# Side-chain swaps in an antibody Fv designed against a Nocardia helix-turn-helix protein

The target was a helix-turn-helix domain-containing protein from an unclassified Nocardia.

Target sequence: MALSEAQAKVLGALARGQPLTTQELSTRTELAATTVRAAATSLTHDGWTANTDGIPTYWRITDCGLRLVATRPYREYRTTNA

Starting Fv, with each chain numbered sequentially: VH: EVQLVESGGGLVQPGGSLRLSCAASGFTFSDHFMSWVRQAPGKGLEWVSVIDIDDDTDYADSVKGRFTISRHNSKNTLYLQMNSLRAEDTAVYYCARMKSALSVWGQGTTVTVSS VL: DIVMTQSPSFLSASVGDRVTITCRASQGISDDLAWYQQKPGKAPKLLIYAASRLQSGVPSRFSGSGSGTEFTLTISSLQPEDFATYYCQQISFSSPLTFGQGTKLEIK

Predicted complex (target, then binder):
Amino acid sequence: MALSEAQAKVLGALARGQPLTTQELSTRTELAATTVRAAATSLTHDGWTANTDGIPTYWRITDCGLRLVATRPYREYRTTNA
Amino acid sequence: EVQLVESGGGLVQPGGSLRLSCAASGFTFSDHFMSWVRQAPGKGLEWVSVIDIDDDTDYADSVKGRFTISRHNSKNTLYLQMNSLRAEDTAVYYCARMKSALSVWGQGTTVTVSS
Amino acid sequence: DIVMTQSPSFLSASVGDRVTITCRASQGISDDLAWYQQKPGKAPKLLIYAASRLQSGVPSRFSGSGSGTEFTLTISSLQPEDFATYYCQQISFSSPLTFGQGTKLEIK
């Protein structure tokens, strides 16, 4: 099943490989934290991302996720935020 | 409900060609990476090839230049074209759906390359 | 190519034992590792993905751990149905998606 807009935005924000918290993802994607957590949880269930055990939870992209986000449907979601 | 069914295996002479098919059902085929994996008799698993959602492909070194992975999304079918076959290509060939790993596998189809 | 080395290659254990199988990558692969179970005459079945995440429908006695180059699959209380060969696979697209050589687990 294709990624939702929220899922694509979260995956794109993680594409540089830096682990990010839910709050950091919310800031970068301009999505509510609840939306980010739901999207990141779904991405992790499918293995496009992974999360750390702990508080706060850190999300990161897997190598499969890096391959996915480079494809034509999703590569425009990769952000240049600094 | 997710199913993968391989077909097209058989006996072929060295130097011959064979095309394997994998019929997919129960998911949106075009949204997934697909892979071929083989297992020679009595041996371990060997990854063969992958195709991503852009239809970009990668191959194991042992098959590069001889094998071609492809698919027809409207028919929900994955293919493996095998040319210049050698005895060491003798194996059960599995197709598998890839999310983060090979999450769903077919039953396999047997290819035997022998004089 | 990234070489995946499993140990042991063969293991014999009793029902109820805690079993650990290790997988070592020749270079770092982060969490991009999967574990599979294969019973004789059957296709492999995914157990663990992303090093530690349990696939749906897999009994909770299976767990995975590790990152980088060293990974383990643990069966906390071995059951008779766990007789199988176990494989690790690295999922780094910078190289071929290689499998370990396998670990055959026999139940005493």
């Amino acid at each position: 099943m294709a990624l939702s807009e929220a899922q694509a935005k979260v995956l794109g924000a993680l594409a540089r490989g830096q682990p990010l918290t839910t709050q950091e993802l919310s800031t970068r994607t301009e999505l509510a934290a609840t939306t980010v957590r739901a999207a990141a949880t779904s991405l992790t269930h499918d293995g496009w991302t992974a999360n750390t055990d702990g508080i706060p939870t850190y999300w990161r992209i897997t190598d499969c996720g890096l391959r996915l986000v480079a494809t034509r449907p999703y590569r425009e979601y990769r952000t240049t935020n600094a | 409900e997710v199913q993968l069914v391989e077909s097209g295996g058989g006996l072929v002479q060295p130097g011959g060609s064979l095309r394997l098919s994998c019929a997919a059902s129960g998911f949106t085929f075009s949204d997934h990476f697909m892979s071929w994996v083989r297992q020679a008799p009595g041996k371990g698993l060997e990854w063969v090839s992958v195709i991503d959602i852009d239809d970009d492909t990668d191959y194991a070194d042992s098959v590069k230049g001889r094998f071609t992975i492809s698919r027809h999304n409207s028919k929900n079918t994955l293919y493996l074209q095998m040319n210049s076959l050698r005895a060491e290509d003798t194996a059960v060939y599995y197709c598998a759906r890839m999310k983060s790993a090979l999450s769903v596998w077919g039953q396999g189809t047997t290819v035997t390359v022998s004089s | 190519d990234i070489v995946m080395t499993q140990s042991p290659s063969f293991l014999s254990a009793s029902v109820g034992d805690r079993v650990t199988i290790t997988c070592r990558a020749s270079q770092g692969i982060s969490d991009d590792l999967a574990w599979y179970q294969q019973k004789p005459g059957k296709a492999p079945k995914l157990l663990i993905y992303a090093a530690s995440r349990l696939q749906s429908g897999v009994p909770s006695r299976f767990s995975g751990s590790g990152s980088g180059t060293e990974f383990t699959l643990t069966i906390s209380s071995l059951q008779p149905e766990d007789f199988a060969t176990y494989y690790c696979q690295q999922i780094s697209f910078s190289s071929p998606l290689t499998f370990g050589q396998g670990t055959k687990l026999e139940i005493k």

All structures and outcomes described here were model-based predictions, and none was tested experimentally.

## Light-chain loops and CDR-H3

Light-chain D32S, in CDR-L1, was predicted to make the starting Fv bind worse. The aspartate had packed against target D63 and hydrogen-bonded to its backbone despite their like charges, whereas serine hardly reached it. Some contacts formed elsewhere, but heavy-chain D52 and D58 lost their salt bridges to target R67. Relieving the charge repulsion was apparently not enough by itself.

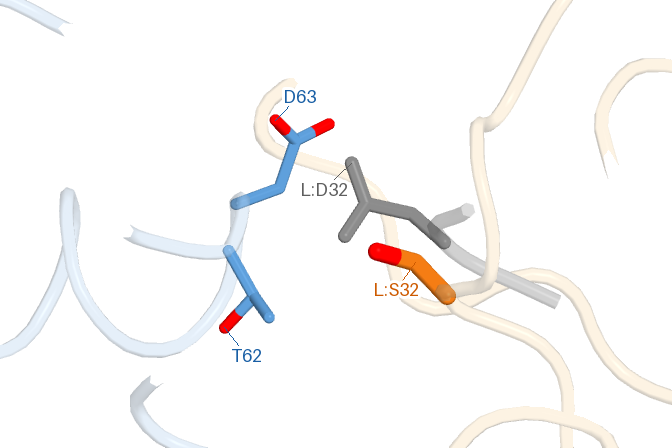
Light-chain D32S beside target T62 and D63, with the old side chain gray, the new one orange and target residues blue. Only one of the repeated predictions is pictured each time, with dashes for its possible hydrogen bonds; the text goes by what most predictions agree on, which may be fewer bonds.

With light-chain I91N, in CDR-L3, predicted affinity fell sharply. Isoleucine had rested against target C64, and the mutant could not be placed on the target with confidence. A polar amide probably suited this nonpolar contact poorly.

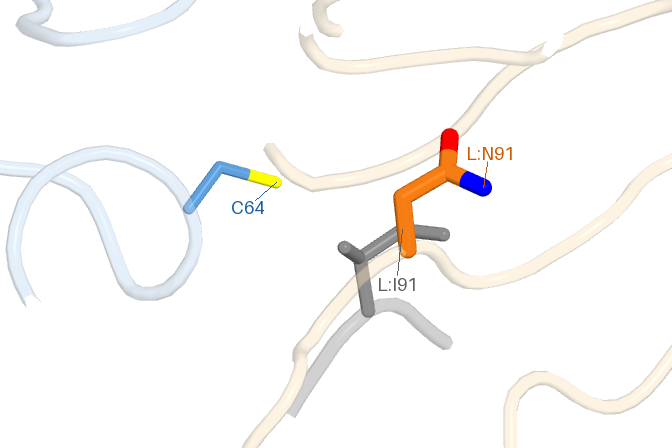
Light-chain I91N beside target C64.

The modelled interaction of heavy-chain S100A, in CDR-H3, gained strength over the starting design. Both side chains lay against target G47, so the contacts did not explain the gain, although alanine may have spared the cost of burying a hydroxyl. This mutant became the current lead.

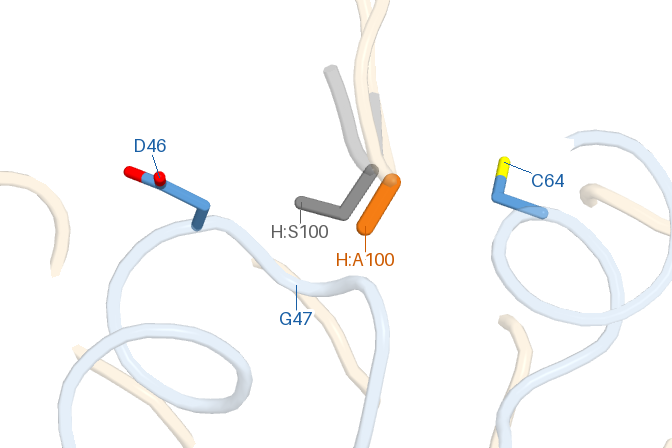
Heavy-chain S100A with target D46, G47 and C64.

Heavy-chain K99N, at the neighboring position, was expected to make the current lead bind far worse. Lysine had packed against target D46 and W48 and formed a salt bridge with D46. The shorter, neutral asparagine gave no reliable complex, plausibly because it supplied neither the reach nor the charge.

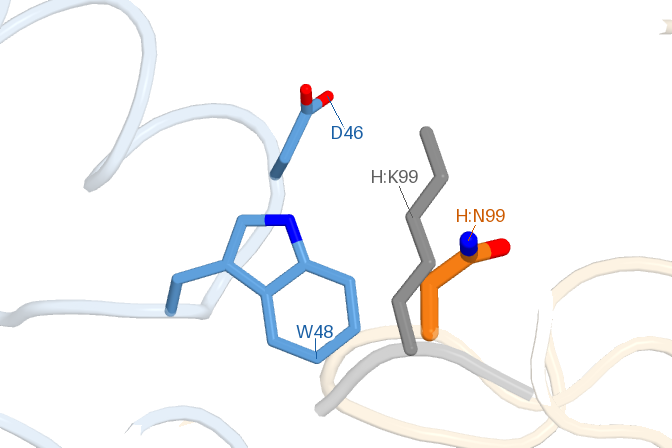
Heavy-chain K99N, overlaid on the earlier design's pose, with target D46 and W48.

For light-chain F93L, in CDR-L3, computed affinity worsened greatly. Leucine kept the backbone hydrogen bond to target D63, but its packing moved to target D63 and L66, away from the ring's partners C64 and R67. Among other shifts, heavy-chain D52 left target R67 for T71, and heavy-chain D54 gained a salt bridge to target R75. No single contact clearly accounted for the decline.

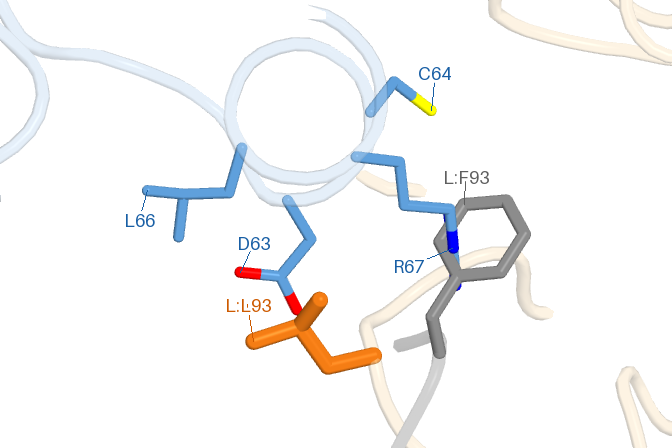
Light-chain F93L with target D63, C64, L66 and R67.

## Acidic residues of CDR-H1 and CDR-H2

The predicted interaction of heavy-chain D52M, in CDR-H2, lost much of the current lead's strength. Methionine still lay against target R67 but could not reproduce the aspartate's salt bridge. Heavy-chain D56 took up a bridge to that arginine, while heavy-chain D58 and D54 lost theirs to target R67 and R72, respectively. Disturbing this charged network may have been costly.

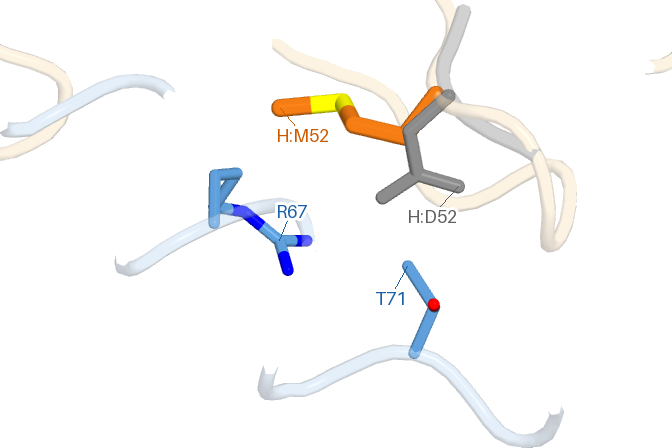
Heavy-chain D52M beside target R67 and T71.

Heavy-chain D31I, in CDR-H1, made the Fv bind far worse in the model. Aspartate had packed against target M1 and A2 and hydrogen-bonded to the A2 backbone; with isoleucine, the binding mode was uncertain. The exposed backbone at the target's N-terminus probably favored a polar partner.

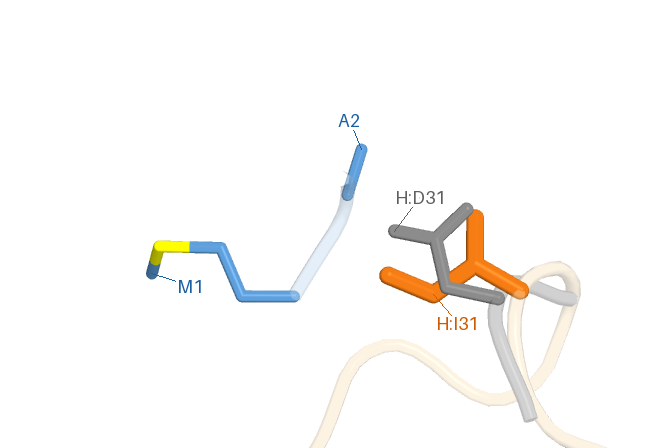
Heavy-chain D31I, overlaid on the earlier design's pose, with target M1 and A2.

After heavy-chain D56E, in CDR-H2, predicted affinity was roughly maintained. Both residues hydrogen-bonded to target R67 through their own backbone, which was presumably indifferent to a longer side chain of the same charge. The swap was not kept.

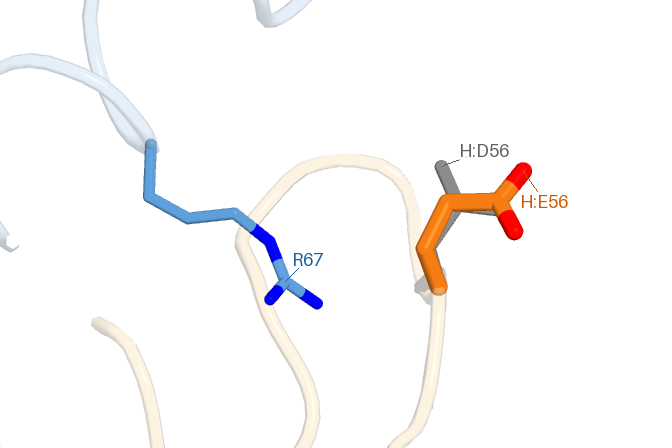
Heavy-chain D56E beside target R67.

## CDR-L3 and the light-chain framework

The computed interaction of light-chain F93I was far weaker than that of the current lead. Phenylalanine had packed against target C64 and R67, with its backbone bonded to target D63, but isoleucine yielded no dependable placement. A side chain branched so near the backbone may have fitted this loop badly.

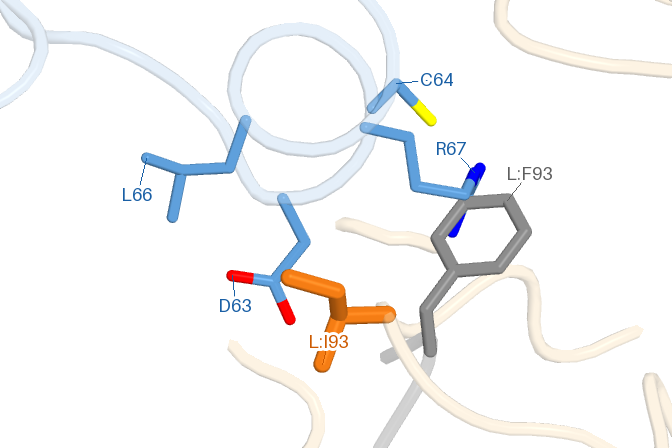
Light-chain F93I with target D63, C64, L66 and R67.

Light-chain Y49Q, a framework swap, was predicted to leave binding about the same. Glutamine gave up the ring's packing against target H45 and G47, but preserved the hydrogen bond to the H45 backbone and added one to that of G47. Polar contact seemed to compensate for packing, though contacts also shifted elsewhere. The current lead retained tyrosine.

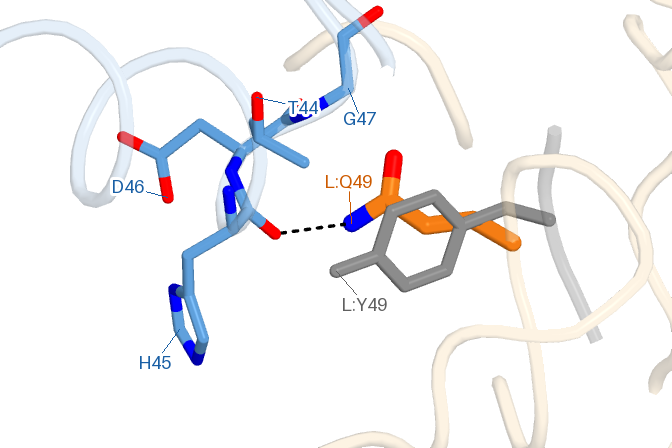
Light-chain Y49Q with target T44, H45, D46 and G47.

## Loops around target G47, D63 and R67

When heavy-chain D52N was paired with the reversion heavy-chain A100S, predicted affinity dropped steeply. The original residues had formed a salt bridge to target R67 and packed against target G47, respectively, and the double mutant had no trustworthy bound structure. It removed a charge and undid an earlier gain, so the cost of D52N could not be isolated.

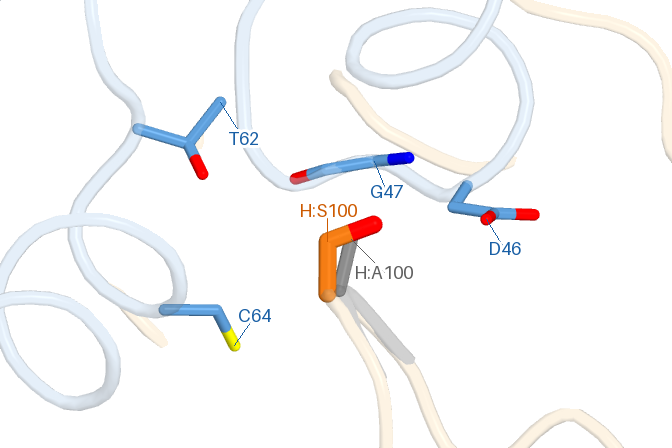
Heavy-chain A100S, overlaid on the earlier design's pose, with target D46, G47, T62 and C64.

The modelled interaction of light-chain D32S, now made alongside heavy-chain A100, lost strength against the current lead. Serine again gave up the hydrogen bond and most of the contact with target D63, and heavy-chain D52 again parted from target R67. New contacts, including heavy-chain A100 against target C64, evidently did not compensate.

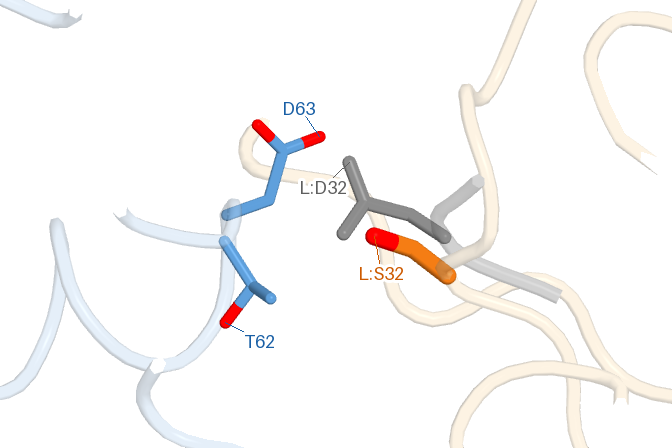
Light-chain D32S beside target T62 and D63.

Heavy-chain F33Y, in CDR-H1, was expected to make binding far worse. Phenylalanine had nestled against target W48, R67 and L68, whereas the tyrosine mutant could not be positioned reliably. This largely nonpolar site probably lacked room or a bonding partner for the added hydroxyl.

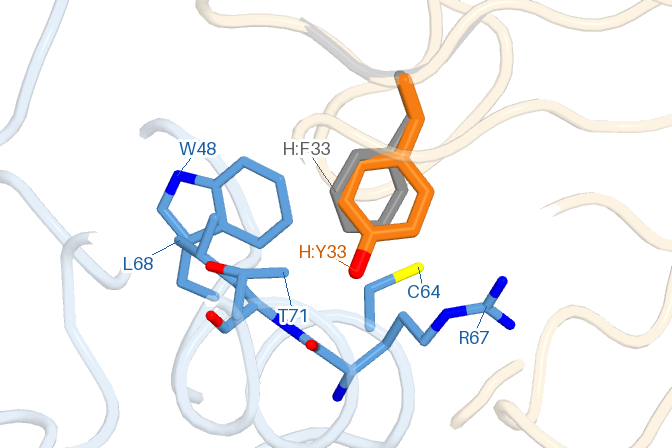
Heavy-chain F33Y, overlaid on the earlier design's pose, with target W48, C64, R67, L68 and T71.

With heavy-chain A100R, computed affinity worsened markedly. Alanine had sat against target G47, and arginine produced no convincing complex. Glycine lets a partner approach closely, which likely left little space for a long, charged side chain.

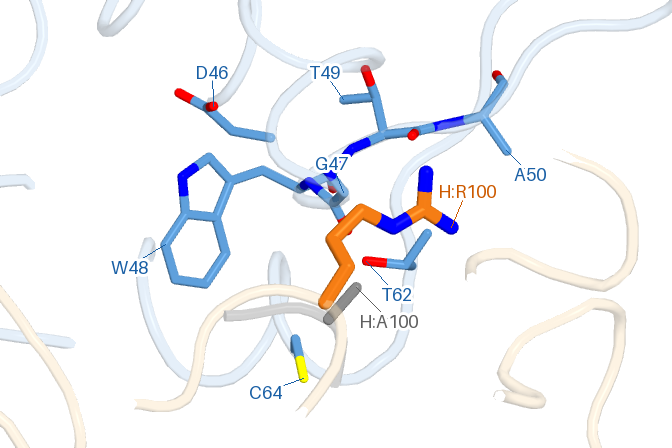
Heavy-chain A100R, overlaid on the earlier design's pose, with target D46 to A50, T62 and C64.

The predicted interaction of the double mutant light-chain D32S and F93L gained strength over the current lead, although each swap had been unfavorable alone. Serine largely withdrew from target D63, while leucine moved from the ring's site at target C64 and R67 onto D63 and L66. One interpretation was that removing the nearby carboxylate let leucine settle more favorably against target D63.

Heavy-chain M98 also gained packing against target R67, as did heavy-chain F33 against target T71 and heavy-chain A100 against target C64. The salt bridge from heavy-chain D52 to target R67 disappeared, as in both single mutants, so its loss alone could not explain their outcomes. Both swaps joined heavy-chain S100A in the current lead.

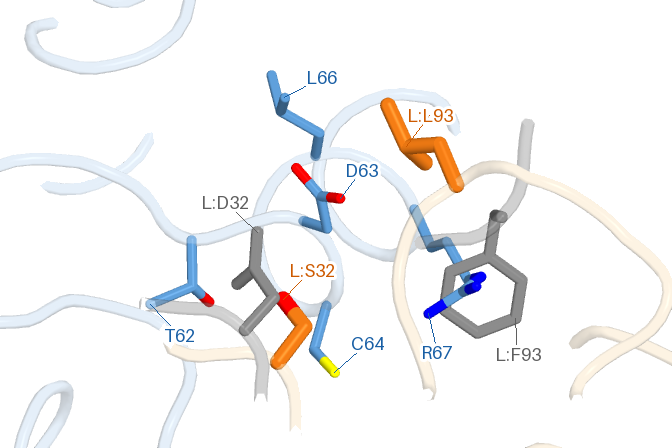
Light-chain D32S and F93L with target T62, D63, C64, L66 and R67.

## CDR-H1 and the light-chain face

Heavy-chain F33R together with light-chain Y49F was predicted to make the Fv bind far worse. Phenylalanine had packed against target R67, L68 and T71, and tyrosine had lain against target H45 and bonded to its backbone. No well-defined complex emerged. Arginine may have been repelled by target R67, and the tyrosine hydroxyl was also gone, but the two effects could not be separated.

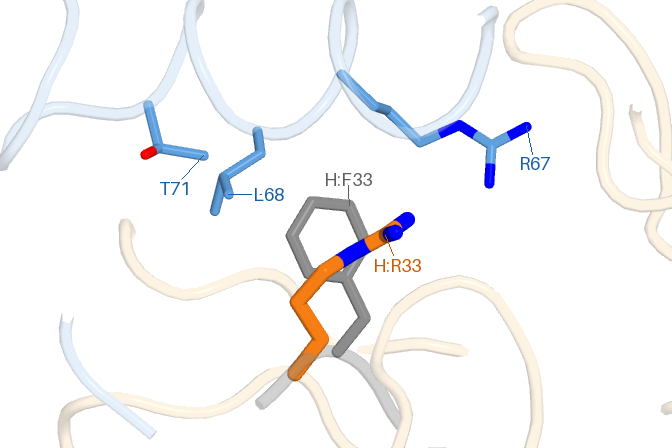
Heavy-chain F33R with target R67, L68 and T71.

For light-chain D31Y, in CDR-L1, modelled affinity declined. Aspartate had formed a salt bridge with R60 on a target strand, which tyrosine merely grazed. The lost charge pair probably outweighed a new hydrogen bond from heavy-chain H32 to the backbone of target M1.

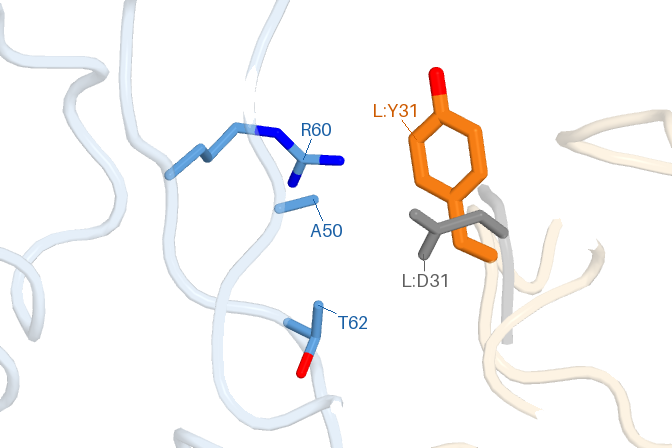
Light-chain D31Y with target A50, R60 and T62.

The computed interaction of light-chain I91F was stronger than that of the current lead. In that lead, isoleucine made a backbone hydrogen bond to target R67 but no longer packed against target C64. Phenylalanine kept the bond and restored the packing. Taken with the asparagine mutant, this suggested a preference for a large nonpolar side chain, and the swap was kept.

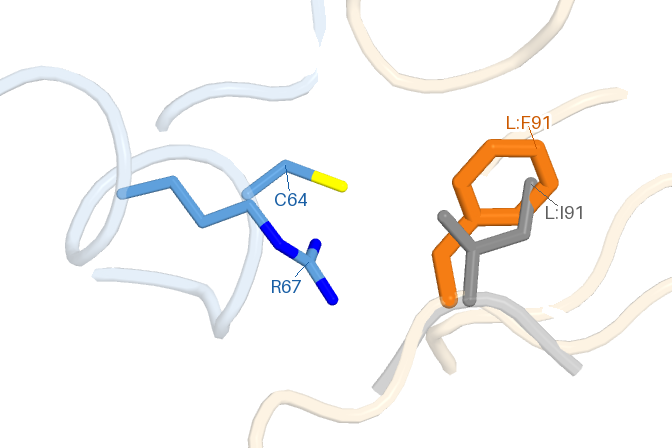
Light-chain I91F beside target C64 and R67.

## The interface as a whole

The best design carried heavy-chain S100A and light-chain D32S, I91F and F93L. It was predicted to bind far better than the starting Fv, and its interface was modelled with confidence.

Final Fv: VH: EVQLVESGGGLVQPGGSLRLSCAASGFTFSDHFMSWVRQAPGKGLEWVSVIDIDDDTDYADSVKGRFTISRHNSKNTLYLQMNSLRAEDTAVYYCARMKAALSVWGQGTTVTVSS VL: DIVMTQSPSFLSASVGDRVTITCRASQGISDSLAWYQQKPGKAPKLLIYAASRLQSGVPSRFSGSGSGTEFTLTISSLQPEDFATYYCQQFSLSSPLTFGQGTKLEIK

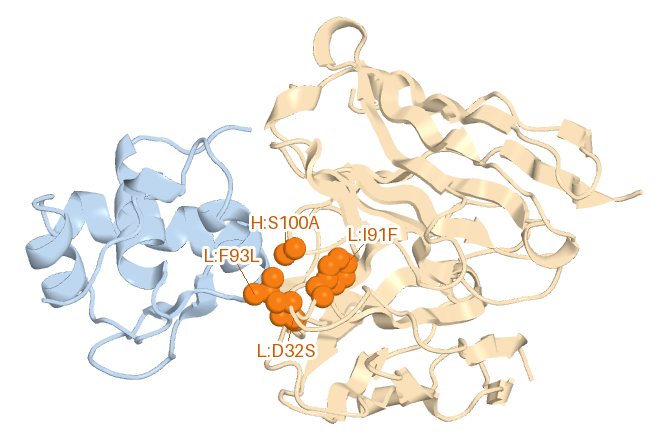
The final complex, with the target pale blue, the binder pale orange and side chains that differ from the start as orange spheres.

The predictions favored nonpolar packing along the target surface from D63 to T71, supplied by heavy-chain F33 and M98 and light-chain F91 and L93. That leucine was favored only together with serine at light-chain position 32. A small alanine at heavy-chain position 100 suited the close approach to target G47 and C64.

Around this center, the models favored complementary charge and hydrogen bonding: heavy-chain K99 opposite target D46, light-chain D31 opposite target R60, and heavy-chain D31 at the target's N-terminus. Light-chain position 49 accepted tyrosine or glutamine, both bonding to the backbone of target H45. Heavy-chain I53 and D54 covered target T71 to Y74 but were never varied.

The predictions argued against adding a hydroxyl to heavy-chain F33, a bulky charged residue at heavy-chain position 100, asparagine at light-chain position 91 or isoleucine at light-chain position 93. They also favored keeping the charges of heavy-chain D31 and K99 and light-chain D31, as well as heavy-chain D52, although that aspartate was varied only while it still paired with target R67.